# Shaping a minibinder for dynein light chain

The target was dynein light chain from Schistosomatidae.

Target sequence: MEISPNLIESSETKALVCHTDMSQSMQDDIITICLKYWNSCHSSLDTPACIKNALDKKYGSAWHCIIGDEYNSCVTHDSQCFLDFKFEKKSFMVYKTSL

Starting binder sequence: SKLEILRKKKSKKIKFKNGEIEIFAVDREIDGKIIPFLYIEIESKEGEPKILKNEKSKKLFKKIVKKFAEENGFDFDEEELEINQ

This is the structural model for those sequences.
């Protein structure tokens, strides 16, 4: 459904940050990492694992990654280590905990 | 095409029997200027939400949107808000 003005409808090139406590630069970096694997990994088993492993390598253990259509969640996470965003009707949730 | 990252500032959700409407504000950079945009996302399992089906309900919805815009510092003209049926 469309509503104007100032409503922009553009297919598929937008990531919408829903909830986060990260810095803006960290959000941008992690979204870029998530979408790199989303675009290159079409196996449902591999994509969250690839993202988690990349985040562990870059930001330290232990990251968790959930990708889905519609879900409710409640997680405990390290400070400034939570990001929830949407891209192309998929929800991405990544967060870090201690081991 | 180009990736744009939108960050919600505040939102208001309106829930109904078969879906949800969310109104939220984002800042967008256009030609080097930061311009606030108002987004309305509608999720409905069974067609258009009831609040958008008749003119009385549409007018009420437009007032809710205008109030949200004013509370978030938007200069918003209700006449520029068009809702498809």
């Amino acid at each position: 459904m469309e509503i104007s003005p100032n409503l922009i409808e553009s297919s598929e090139t937008k990531a919408l940050v829903c909830h986060t406590d990260m810095s803006q630069s960290m959000q941008d970096d992690i979204i870029t990492i998530c979408l790199k694997y989303w675009n290159s990994c079409h196996s449902s088993l591999d994509t969250p694992a690839c993202i988690k492993n990349a985040l562990d390598k870059k930001y330290g253990s232990a990251w968790h990654c959930i990708i889905g259509d519609e879900y409710n969640s409640c997680v405990t996470h390290d400070s400034q280590c939570f990001l929830d965003f949407k891209f192309e009707k998929k929800s991405f949730m990544v967060y870090k905990t201690s081991l | 095409s180009k990736l744009e990252i939108l960050r919600k500032k505040k939102s208001k959700k309106i829930k109904f029997k078969n879906g949800e409407i969310e109104i939220f504000a984002v800042d967008r950079e256009i030609d080097g200027k930061i311009i606030p945009f108002l987004y309305i996302e509608i999720e409905s399992k069974e067609g258009e939400p009831k609040i958008l089906k008749n003119e009385k309900s549409k007018k009420l919805f437009k007032k809710i949107v205008k109030k949200f815009a004013e509370e978030n510092g938007f200069d918003f003209d209700e006449e520029e808000l068009e809702i498809n049926q």

Every structure and every effect on binding described here was predicted by computer rather than measured.

## The first and fourth strands

The first mutant, E43→L, was level by the score with the starting design, which remained the template, the best design so far. On the binder's fourth strand, E43 had lain near the like charge of target E70. Leucine removed that charge and packed against target K89, with no net benefit.

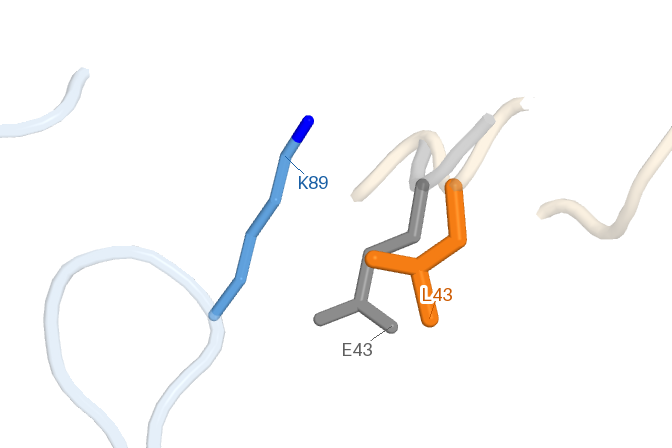
E43→L is shown near target K89, with the old side chain gray, the new one orange and the target blue. These views use one predicted model apiece and draw its polar contacts as dashes; the discussion ignores those that don't recur across predictions.

Combining I5→Y and L6→F on the first strand gave a far inferior score. I5 had rested against target helix residues D28 and I31, while L6 touched target K14 and L16 and paired its backbone with A15 and V17. The mutant could not be placed reliably, and neither edit could be blamed separately.

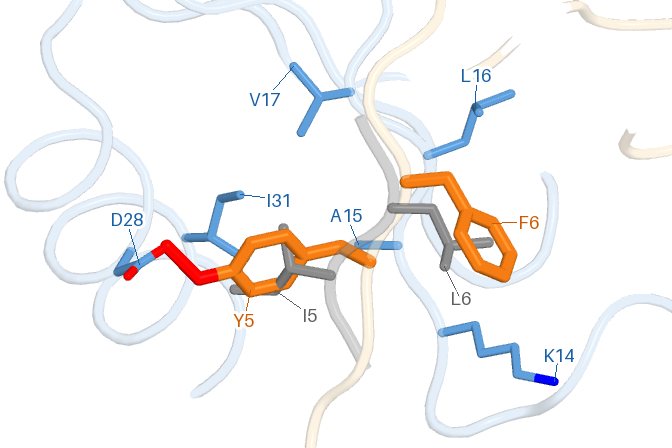
I5→Y and L6→F appear with target K14, A15, L16, V17, D28 and I31.

Y39→E, on the fourth strand, was inferior by the score. Tyrosine had only grazed target I8, and the mutant's placement was uncertain, so the contacts explained little. The ring may have supported the binder's own sheet.

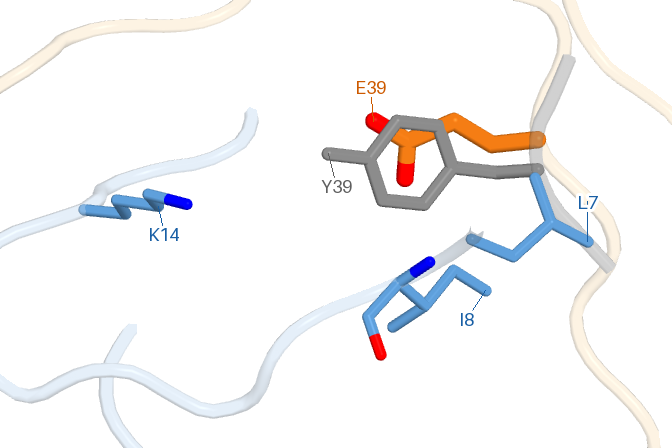
Y39→E is drawn with target L7, I8 and K14.

## The binder's C-terminal loop

E82→Q left the score essentially unchanged and was not kept. Glutamate had brushed target E2 and I3, whereas glutamine found no lasting partner. The binder shifted, separating its F37 from target N6 and I8 and its I42 from target M1, which suggested that these contacts contributed little.

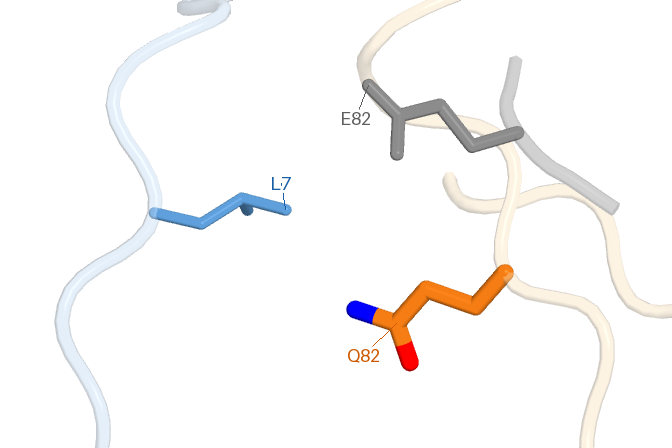
E82→Q is shown with target L7.

L81→F likewise tied with the template and was set aside. Both hydrophobic side chains lay against target I3, so the larger ring added no partner, and binder F37 again left target N6 and I8.

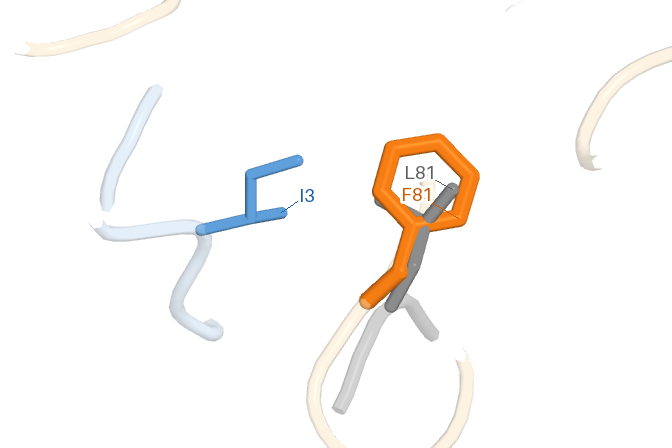
L81→F appears beside target I3.

## Along the paired strands

By the score, E4→D was inferior. The backbone of E4 had hydrogen-bonded to target T13 and A15, and no dependable arrangement emerged for the mutant. Aspartate keeps the charge but is shorter and less suited to strands, which may have disturbed that pairing.

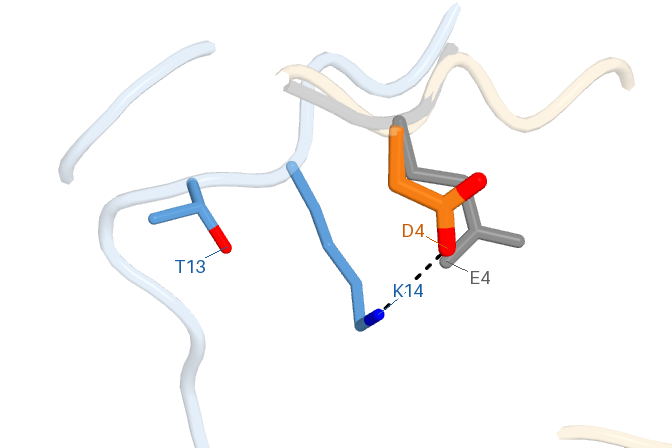
E4→D is drawn with target T13 and K14.

The mutant carrying L6→D and F24→Q scored as far inferior. L6 and the third-strand residue F24 had both covered target L16, and the new complex was poorly defined. Polar replacements plausibly spoiled this hydrophobic patch or the backbone pairing at position 6, although their effects were not separated.

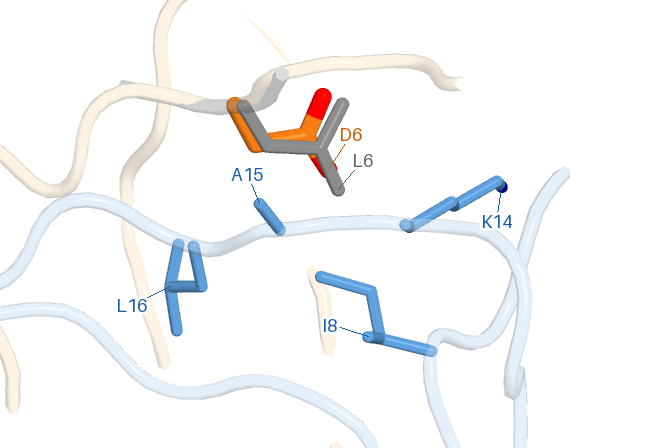
L6→D is shown with target I8, K14, A15 and L16.

Made alone, I5→Y was far inferior by the score. The isoleucine's packing against target D28 and I31 gave way to an unresolved interface, probably because tyrosine was too bulky for the space beside the helix. This edit could account for the earlier result with L6→F, leaving the effect of that phenylalanine unknown.

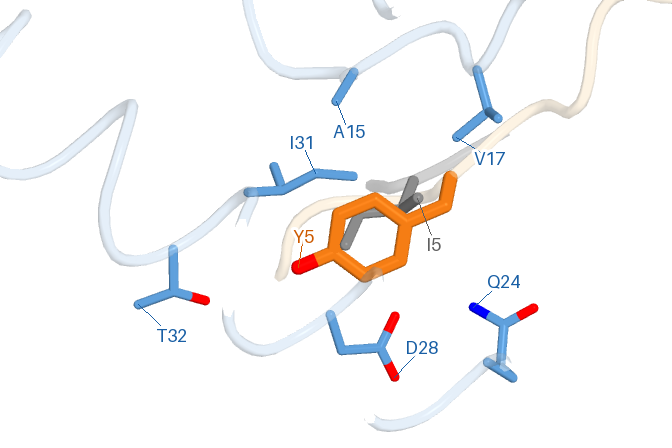
I5→Y appears among target A15, V17, Q24, D28, I31 and T32.

K8→Q with Y39→Q produced an inferior score. K8, just beyond the first strand, had leaned on target L16, and Y39 had skimmed target I8. Neither glutamine could be located with confidence. Since replacing Y39 alone had also been costly, losing the tyrosine may have been sufficient.

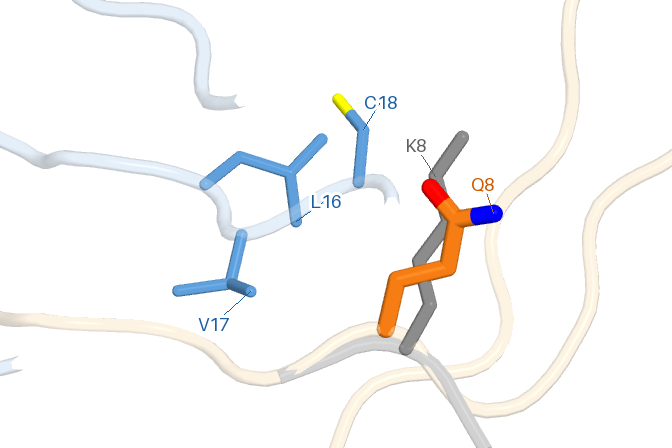
K8→Q is drawn with target L16, V17 and C18.

## Around the target's N-terminal segment

The score did not distinguish E80→D from the template, which was retained. Shortening this loop residue removed a faint contact with target S4, and binder F37 slipped off target I8. Neither contact appeared important.

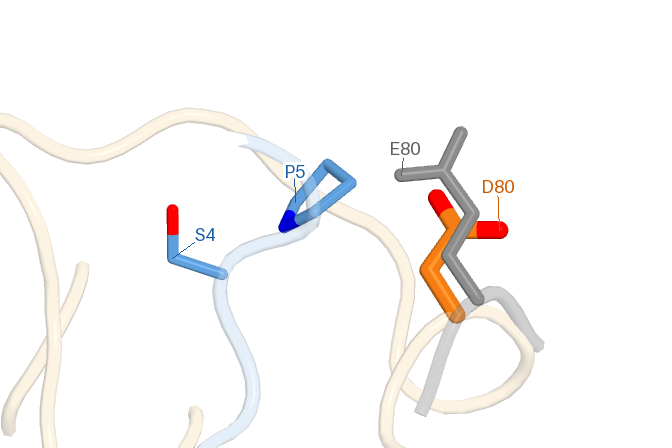
E80→D is shown near target S4 and P5.

F74→V was superior by the score and became the template. Neither side chain at this loop position touched the target steadily, but the binder moved. Its K8 gained a backbone hydrogen bond with target V17, its I40 exchanged target I3 for L7, and its I42 left target M1. Binder R28 also drew away from the like charge of target K14. The benefit was presumably indirect, with the smaller residue letting the binder settle into a longer strand pairing.

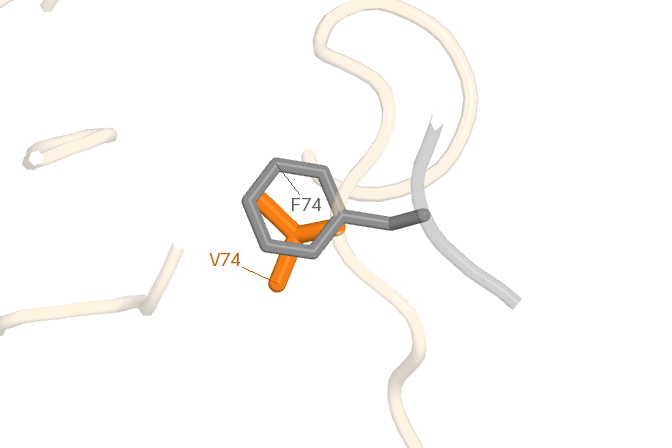
F74→V is shown with no target residue close enough to draw.

Adding F37→A and D75→E gave a far superior score, and both were carried forward. F37, on the fourth strand, had no steady target partner in the template, whereas alanine packed against target N6. In the loop, D75 had only brushed target M1 and I3, while E75 made a backbone hydrogen bond to N6.

Elsewhere, binder E4 gained packing on target K14, and binder E22 formed a salt bridge with target K86. These gains apparently outweighed binder L6 leaving target L16 and binder E20 approaching the like charge of target E70. A smaller residue 37 may have let the target's N-terminal segment lie closer, but neither edit was tested alone.

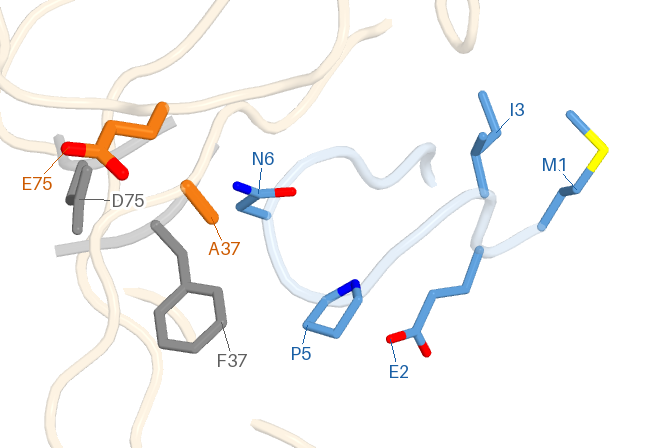
F37→A and D75→E appear with target M1, E2, I3, P5 and N6.

## Side chains across the sheet and its edges

Against this new template, R28→K with E41→F was far inferior by the score. From the third strand, R28 had formed a salt bridge with target E2, hydrogen-bonded to the backbone of target P5 and packed on target I8, despite again lying near target K14. Lysine kept the charge but none of these contacts, perhaps for want of arginine's broad guanidinium group.

On the fourth strand, E41→F traded a salt bridge with target K86 for packing on target K89. The binder shifted, its E22 also lost K86, and its L3 left target K14 and F87. Either edit could have driven the decline.

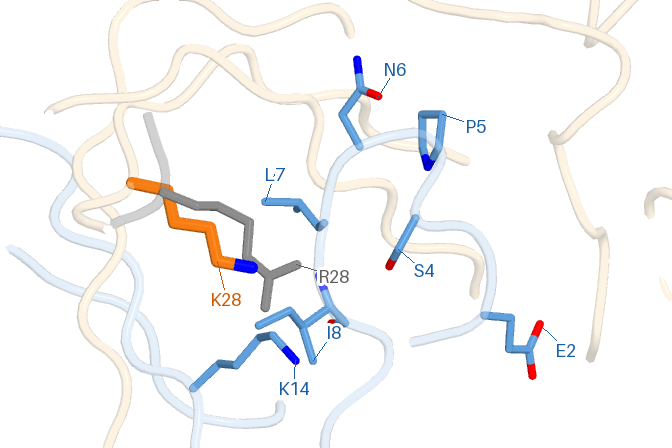
R28→K is drawn with target E2, S4, P5, N6, L7, I8 and K14.

R7→N with R28→H also scored as far inferior. On the first strand, R7 had packed against target V17 and Q24, hydrogen-bonded to target Q27 and formed a salt bridge with target D28. The short, neutral asparagine scarcely reached the first three and lost the bridge. Histidine at binder position 28 retained only packing on target I8. New packing by binder L6 and K8 on target L16, and by binder A37 on target I8, apparently could not replace the polar contacts.

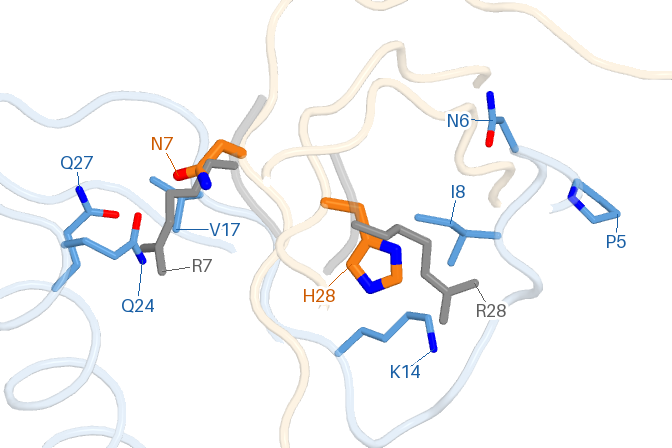
R7→N and R28→H appear with target P5, N6, I8, K14, V17, Q24 and Q27.

F24→D with N84→S was comparable to the template by the score and was not adopted. Aspartate kept only a glancing contact with target L16, but binder K8 moved onto that leucine, possibly compensating. Near the binder's C terminus, position 84 swapped a marginal contact with target M1 for one with target E9. This tolerance pointed to L6→D as the likelier problem in the earlier pair with F24→Q, though the template had since changed.

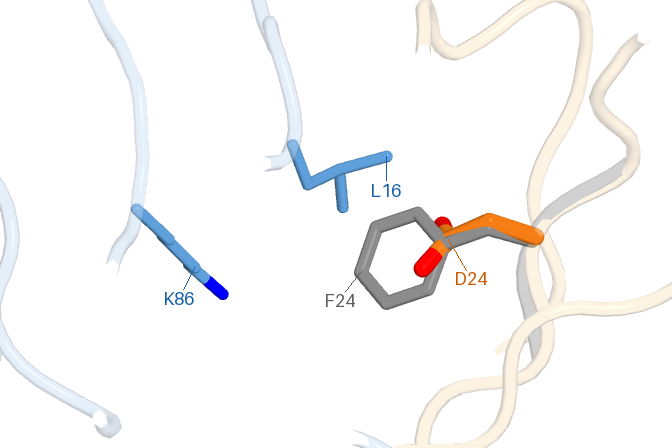
F24→D is shown with target L16 and K86.

L3→Q, just before the first strand, proved inferior by the score. Leucine had nestled among target T13, K14, L35 and F87. Glutamine still touched L35 and F87 and hydrogen-bonded to the T13 backbone, but binder E4 lost its own bond to T13. Among other rearrangements, binder E22 lost its bridge to target K86. A polar amide probably suited this hydrophobic site less well.

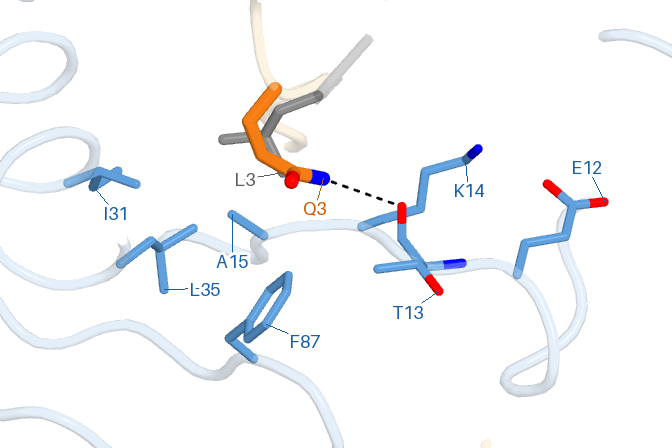
L3→Q is drawn among target E12, T13, K14, A15, I31, L35 and F87.

Together, the fourth-strand edits P36→Y and E41→D yielded a far inferior score. P36 had lightly touched target N6, and E41 had bridged to target K86. With no trustworthy model of the mutant complex, the cause stayed open: aspartate may have fallen short of the lysine, or tyrosine may have crowded the target near N6.

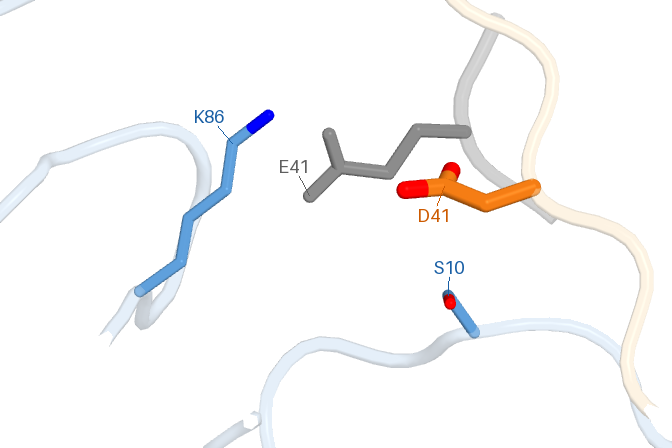
E41→D appears with target S10 and K86.

## The whole interface

The best design carried F37→A, F74→V and D75→E. It was far superior to the start by the score, and its interface was predicted with confidence.

Final binder sequence: SKLEILRKKKSKKIKFKNGEIEIFAVDREIDGKIIPALYIEIESKEGEPKILKNEKSKKLFKKIVKKFAEENGVEFDEEELEINQ

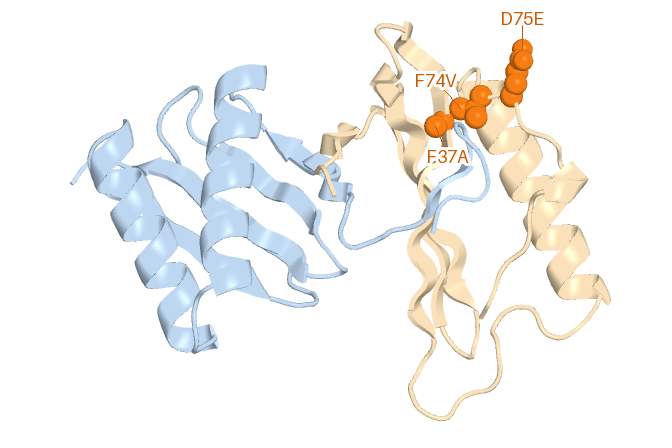
The final complex shows the target in pale blue, the binder in pale orange and the side chains changed from the start as orange spheres.

The predictions favored two stretches of backbone pairing. Binder E4, L6 and K8 paired with target T13, A15 and V17, while binder L38 and I40 paired with target N6 and I8. Around these, single edits supported a hydrophobic leucine at binder position 3, glutamate over aspartate at 4, a compact isoleucine at 5 and tyrosine at 39, which finally packed against target I8, S10, K14 and L16. Valine was preferred to phenylalanine at binder position 74, as was the combination of a small A37 with E75 over the original pair.

Paired edits suggested, less directly, keeping the binder's L6 and its long charged residues: R7 for target D28, R28 for target E2 and P5, and E41 for target K86. Binder positions 43 and 80 to 82 tolerated the edits tried, as did 24 and 84 when changed together. The predictions argued against bulk beside the target helix, polar groups at the hydrophobic site by target L35 and F87, and shorter substitutes for charged anchors, even when the charge was preserved.